Designing a nanobody against acyl carrier protein

Our target is a bacterial acyl carrier protein, with this sequence: MADFEKIKSIIVEQLGVDESEVNIDAHFINDLGADSLDTVELVMALEEEFGVEISDEIAEKIQTVGDVIKHIDSLKQ

Our starting binder is this nanobody, numbered sequentially along the chain: QVQLVESGGGLVQAGGSLRLSCAASGRTFSIALMAWFRQAPGKEREFVAAVNWSGRAVYADSVKGRFTISRDNAKNTVFLQMNSLKPEDTAVYYCAASLEVVRVRRPETYDYWGQGTQVTVSS

Modelled complex:
């Protein structure tokens, strides 16, 4: 299982949002104010933190906080 | 610590190409992110491109499609392939390295800097 609290910490740091805004259903662009470059930077940070390579195909599917948790859990298997 | 040494700058005509190199030495295993910035006379240092260890890259809009950043992890070297150069690309280009992947486009993120290499694009 992915560490939700660690993922939340990364999102807060990268996007400059309040922790209370970061929930499973939150959309990075629509709810958290990310632009397209922010999402690329977020993927870069996730790869570094979890030691995984996130394919471009998976990165394109990441739109919500829940998407990150799901795909990071899958890559750590 | 980490030392960065840039090379590959020079004078080129508009429409031409250059490839910049930046060799890292020292405690390179701790580097999470490498980037290129540039500074034209009288202007602030500007983000150009960054790459993480897996080769994922982000580019400033002004260079997207013309510049390619890449990394050779075995040699601890990062490259910037610059194609279709324009006079407005004229600047000193700086290599930078960070121990963290946080706010990639901000120069304050980067812990180590090279001394810069001049790129001049003539019309």

Every structure and every effect on binding that follows is a computer prediction, with nothing measured at the bench.

We begin with A50S, in the binder's CDR2, where the alanine just grazes the target's M44. According to the structural model, A50S decreases binding to the target. The mutant has no reliable placement, so we have no new contacts to read. Perhaps a hydroxyl is unwelcome beside a greasy methionine, or there is little room here. The starting sequence remains our working design.

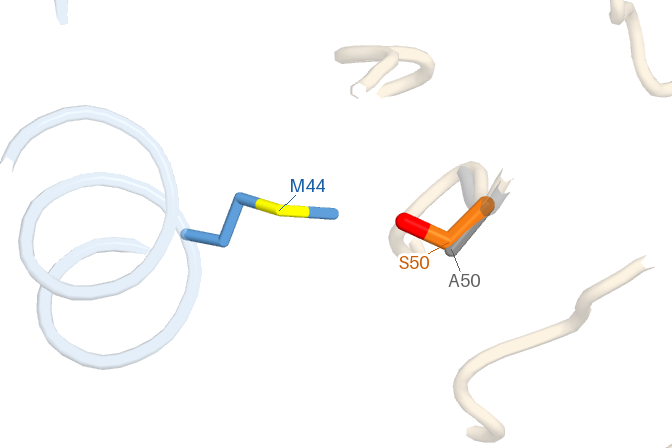
A50S overlaid on the earlier design's pose near target M44, with the old side chain gray, the new one orange and target residues blue. The close-ups each come from a single predicted structure, whose polar contacts are dashed; some don't hold up in repeat predictions, and the text doesn't count them.

Next comes Y59T+V102I. The binder's Y59, in CDR2, brushes the target's L37, and its V102, in CDR3, rests against the target's E13. When you put this pair into the binder, predicted affinity rises. Each new residue keeps the same partner as the old one, so the contacts don't explain the gain, and we can't assign it to either substitution. This mutant becomes the working design.

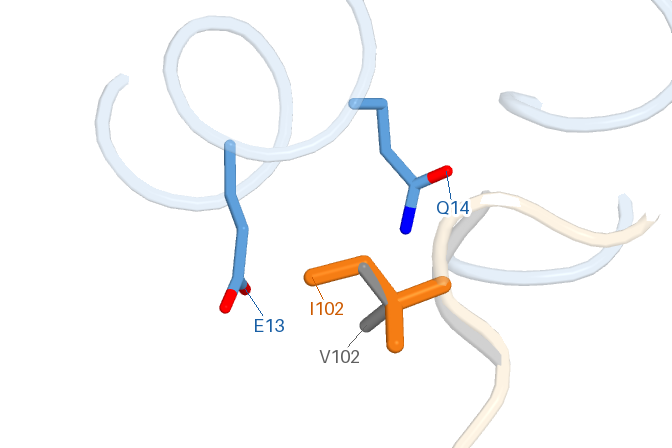
V102I with target E13 and Q14.

Now take R105Y. This CDR3 arginine forms salt bridges with the target's D35, D38 and E41, and lies against L37 and E41. The expected effect on affinity is detrimental. The model can't settle on a bound arrangement, and the likely reason is charge: tyrosine has bulk and a hydroxyl, but nothing positive to offer a cluster of carboxylates. We keep R105.

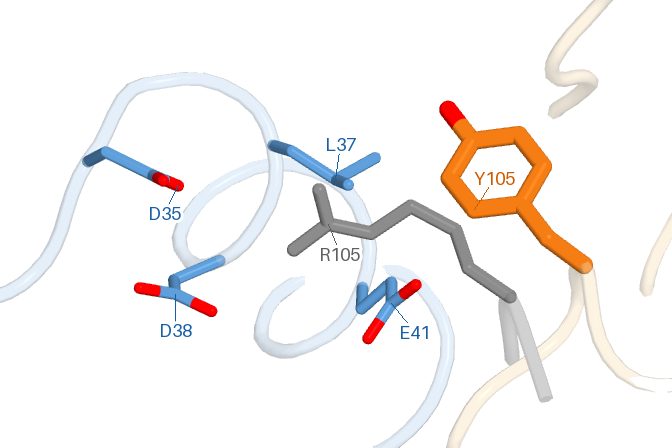
R105Y with target D35, L37, D38 and E41.

Consider R56L+V104N. The binder's R56, in CDR2, stretches across the target's V40, V43, M44 and E47, makes salt bridges with E47 and D56, and hydrogen bonds to the backbone of I54. Its V104, in CDR3, leans on the target's E41. According to the model, the pair sharply decreases binding, and no dependable complex emerges. Leucine can supply none of the arginine's polar interactions, which makes it the natural suspect, though the asparagine may share the blame. We keep neither.

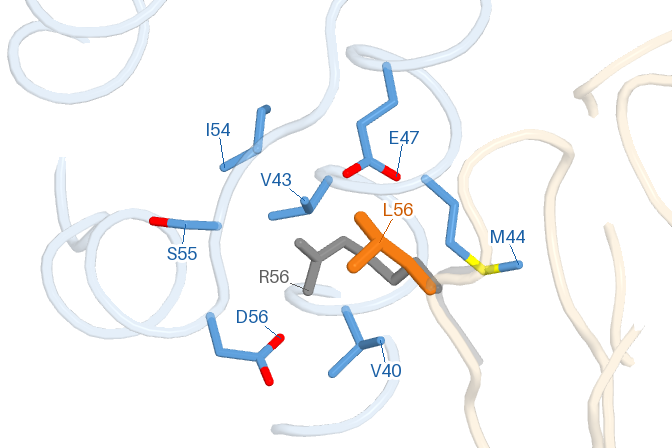
R56L overlaid on the earlier design's pose, with target V40, V43, M44, E47, I54, S55 and D56.

On to E100R, in CDR3. The binder's glutamate has no consistent partner in the working design, though in the starting complex it sits near the target's E13. When you put in E100R, predicted affinity rises. The arginine makes a salt bridge with E13, so we have probably traded a charge this acidic surface repels for one it attracts. E100R joins the working design.

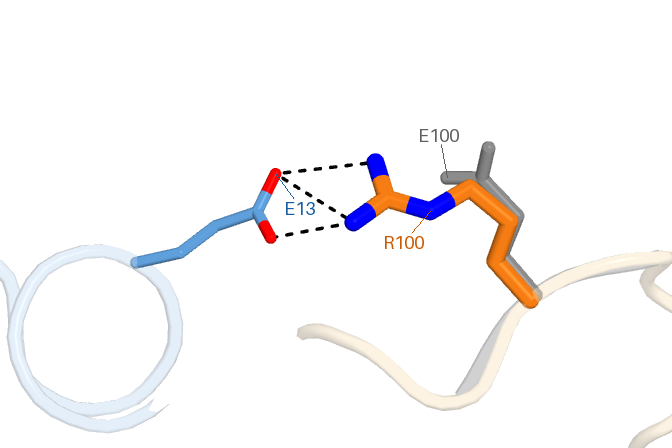
E100R with target E13.

What about T59R? The binder's threonine makes only glancing contact with the target's L37. Here we expect essentially no effect on affinity. The arginine also just skims L37 and finds no salt bridge, while the binder's V58 loses touch with the target's V40. A positive charge apparently needs an acid within reach to be useful. We stay with T59.

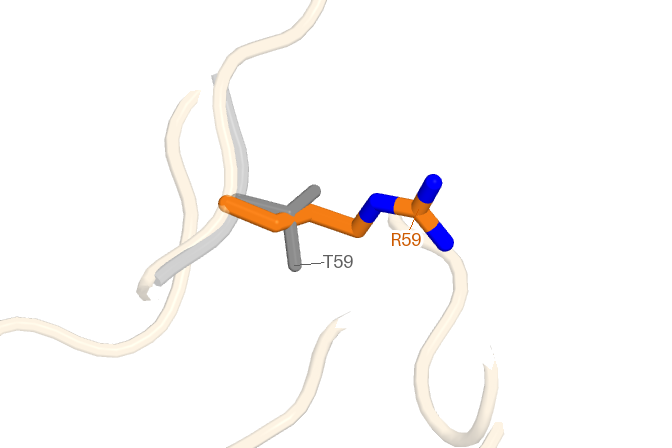
T59R, with no target residue near enough to be drawn.

Back in CDR3, we have V101S. The valine sits against M44, A45 and E48 on a target helix, and its backbone hydrogen bonds to the target's Q14. According to the model, V101S leaves binding about the same. The serine keeps M44 and hydrogen bonds to E48 through both side chain and backbone. The binder's R103 takes over the bond to Q14, and its W53 picks up the target's E47, while its A32, in CDR1, comes away from E48. Gains and losses seem to cancel, and the working design keeps its valine.

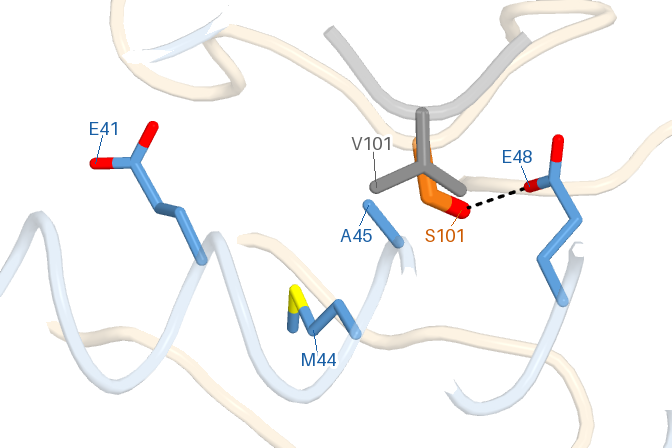
V101S with target E41, M44, A45 and E48.

Now we try S54W+V101S. The binder's S54, in CDR2, hydrogen bonds to the target's E47 and touches E53, and V101 has the contacts we just saw. When you put these in together, predicted affinity rises. The tryptophan spreads over the target's E47 and E48 and the following loop residues G51, V52 and E53, while the binder's W53 lets go of V52. S101 again bonds to E48, A32 again loses it, and the binder's R103 gains Q14 and a salt bridge with the target's E13. Since V101S alone changes little, the broad indole ring probably drives the gain, though the two could cooperate. Both enter the working design.

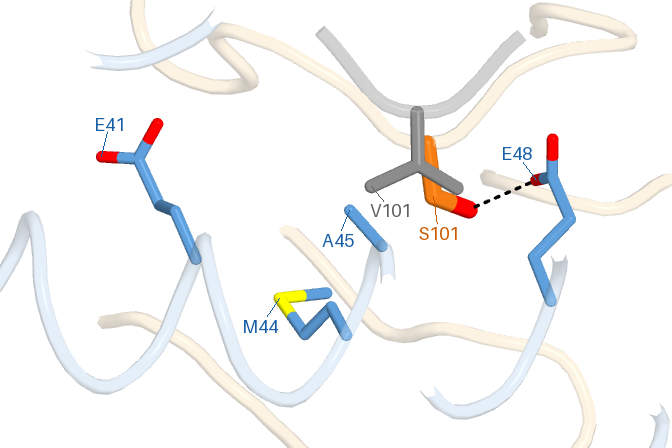
V101S, from the S54W+V101S mutant, with target E41, M44, A45 and E48.

Our next mutant is A50V+L99M. The binder's A50 lightly touches the target's M44, and its L99, in CDR3, lightly touches E48. The predicted effect on affinity is detrimental. The valine does press against M44, and the methionine stays marginal. But the binder's W54 loses E48, and S101 loses both M44 and its side-chain bond to E48. Thinking back to A50S, anything larger than alanine may disturb the fit, although L99M could contribute here. We drop both.

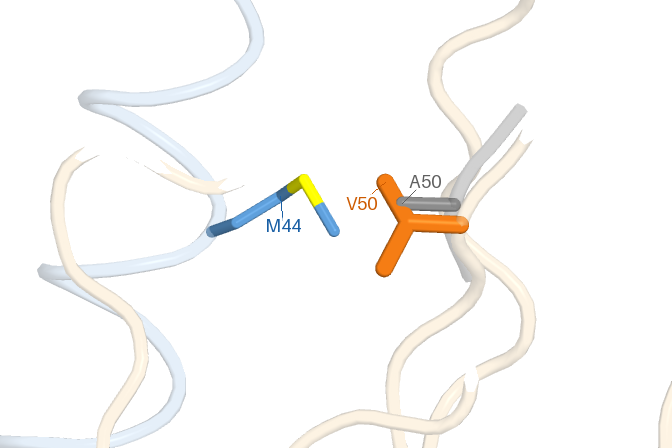
A50V with target M44.

Then there is N52S+S101V. The binder's N52, in CDR2, lies against the target's M44 and hydrogen bonds to E47, while S101 touches M44 and bonds to E48. According to the model, this combination decreases binding. S52 only skims M44 and E47, and the hydrogen bond is gone. V101 recovers its earlier contacts, but the binder's W54 loses E48, and R103 loses its salt bridge with E13 and its packing against Q14. Serine may be too short for position 52, but we can't separate that from the return to valine. The working design stands.

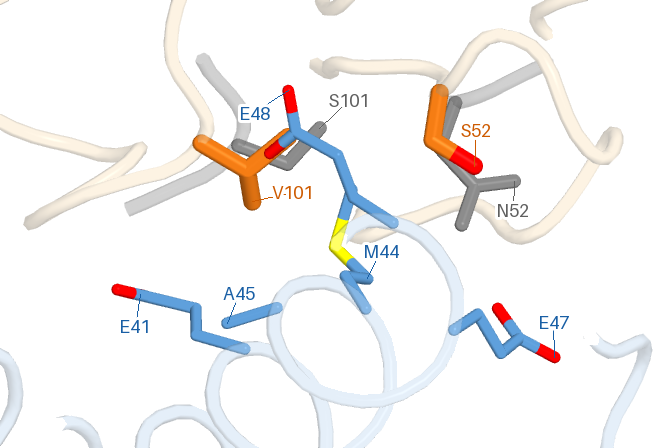
S101V and N52S with target E41, M44, A45, E47 and E48.

Let's look at R56Y+T59S. The binder's R56 still spans the target from V40 to E47, with its salt bridges to E47 and D56 and its bond to I54, while T59 hardly reaches L37. When you put in this pair, predicted affinity falls steeply, and the model finds no convincing way to seat the binder. T59S isn't tested alone, but both mutants lacking R56 fare very badly, which suggests that neither an aliphatic nor an aromatic group replaces its charge and reach. We discard the pair.

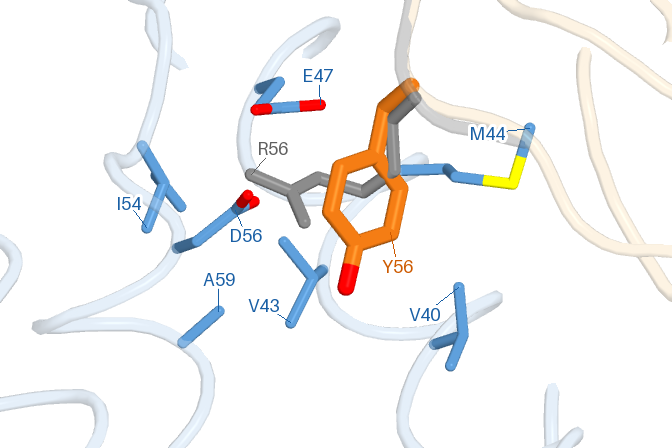
R56Y overlaid on the earlier design's pose, with target V40, V43, M44, E47, I54, D56 and A59.

Now S101D, which replaces the binder serine that touches the target's M44 and hydrogen bonds to E48. The expected effect on affinity is detrimental. Aspartate fits against both residues and keeps the backbone bond to E48, but the side-chain bond disappears, and two negative charges now sit close together. Repulsion is the likely cost, one that neither serine nor valine pays. S101 stays.

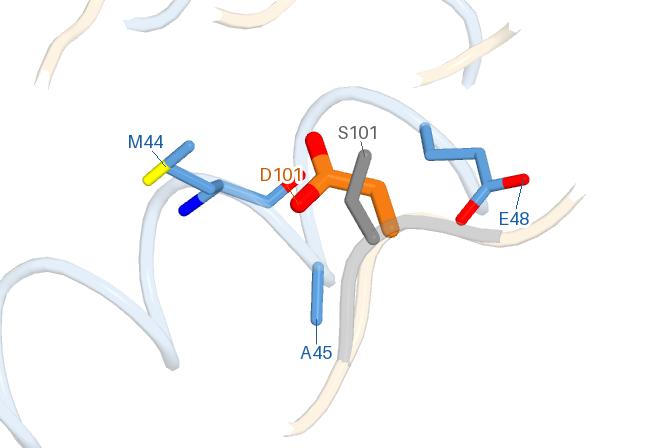
S101D with target M44, A45 and E48.

Staying in CDR3, we take S101V+I102Y. S101 has those same contacts with the target's M44 and E48, and I102 nestles against the target's E13 and Q14. According to the model, the pair decreases binding. The valine covers M44, A45 and E48, with backbone bonds to Q14 and E48, and the binder's A32 regains E48. The tyrosine, though, holds only E13. The binder's R103 again loses its salt bridge and its packing against Q14, and V104 slips off M44. The ring may fit poorly, but those R103 losses also accompany our other return to valine, so either substitution could be responsible. Neither is kept.

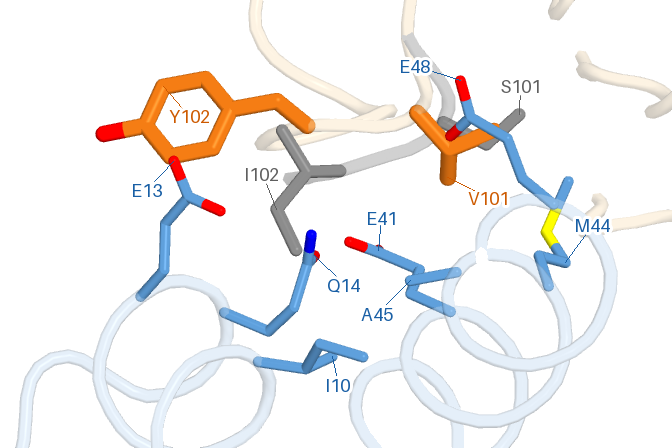
S101V and I102Y with target I10, E13, Q14, E41, M44, A45 and E48.

We return to CDR2 for W53T. This binder tryptophan starts out against the target's E48 and the adjoining loop, but in the working design, with W54 beside it, it has no lasting contact. When you put in W53T, predicted affinity rises. The threonine tucks against E48 and hydrogen bonds to it through both hydroxyl and backbone. The binder's A32 and N52 also meet E48, and N52 gains a bond to the backbone of the target's M44. In exchange, W54 gives up E48, and S101 loses M44 and its backbone bond to E48. Replacing an idle ring with a small hydrogen bond donor plausibly lets CDR2 settle more snugly. W53T goes into the working design.

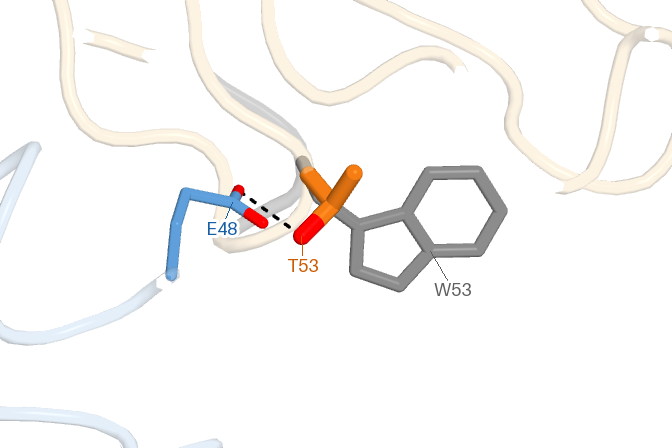
W53T with target E48.

Next is V58I+R100A. The binder's V58, in CDR2, covers the target's hydrophobic L37, V40 and M44, and R100 now makes salt bridges with both E13 and E49 of the target. The predicted effect on affinity is strongly detrimental. Isoleucine keeps the valine's contacts and adds E41, but alanine finds no stable partner. The binder's R56 also loses V40, and R103 no longer lies against Q14. The missing salt bridges are the likeliest cause, in line with E100R, though crowding by the isoleucine can't be excluded. We take neither forward.

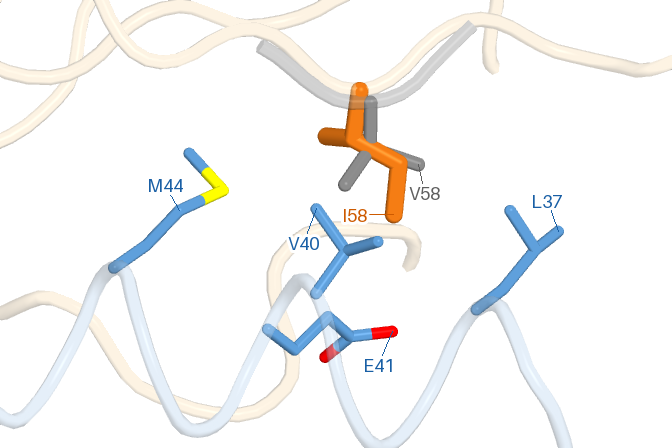
V58I with target L37, V40, E41 and M44.

Here is N52W. The binder's asparagine fits against the target's M44 and E48, hydrogen bonding to the side chain of E47 and the backbone of M44. According to the model, N52W greatly decreases binding, leaving no trustworthy structure of the complex. An indole is probably too large for this spot against the helix, and it can't reproduce the amide's bonding. We hold on to N52.

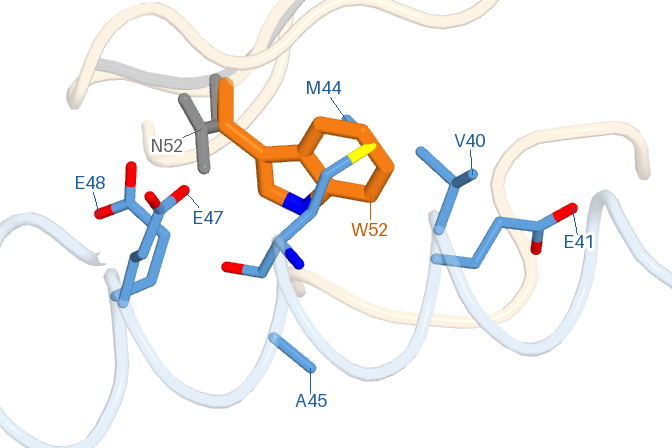
N52W overlaid on the earlier design's pose, with target V40, E41, M44, A45, E47 and E48.

Now consider W54S. The binder's tryptophan covers the target's E47, G51, V52 and E53 and hydrogen bonds to the backbone of E47. When you put serine back, predicted affinity falls. The serine bonds to E47 and touches E53, but leaves G51 and V52 uncovered. This substitution stands alone, so it shows that the tryptophan itself contributes in the model, probably through the surface it covers. W54 stays.

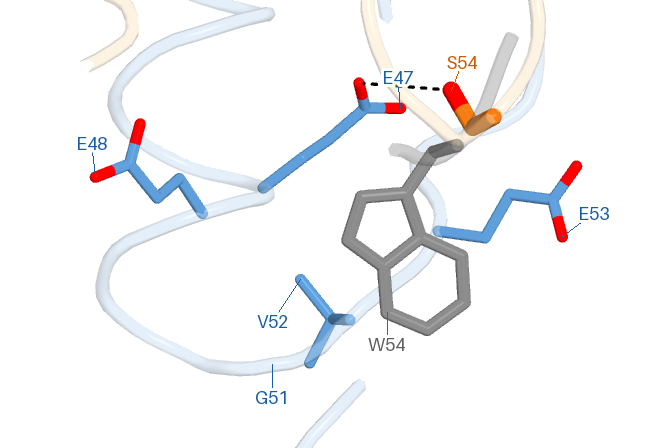
W54S with target E47, E48, G51, V52 and E53.

That leaves the working design carrying W53T, S54W, Y59T, E100R, V101S and V102I as the best overall. It is predicted to bind far better than the start, and the model is confident in its interface. Its sequence is: QVQLVESGGGLVQAGGSLRLSCAASGRTFSIALMAWFRQAPGKEREFVAAVNTWGRAVTADSVKGRFTISRDNAKNTVFLQMNSLKPEDTAVYYCAASLRSIRVRRPETYDYWGQGTQVTVSS

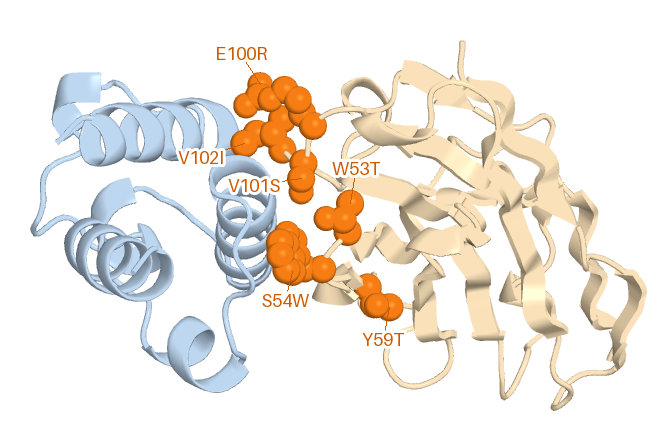
The final complex, with the target pale blue, the binder pale orange and the side chains that differ from the start as orange spheres.

So what does this target want? The predictions favor arginines placed where they reach its acids: the binder's R56 at the target's E47 and D56, R100 at E13 and E49, and R105 at D35, D38 and E41. Along the target's helix, they favor compact hydrogen bonding side chains, with the binder's N52 at M44 and E47 and its T53 at E48. Where that helix gives way to a loop, they favor a broad tryptophan at binder position 54.

Around these, the best design has modest hydrophobic residues, V58 over the target's L37, V40 and M44, and I102 against E13 and Q14, though their separate contributions are untested. Binder position 101 suits a small, uncharged residue, and position 59 seems to matter little. The predictions argue against acids at binder positions 100 and 101, bulk at 52, replacing the alanine at 50, and giving up any of those three arginines.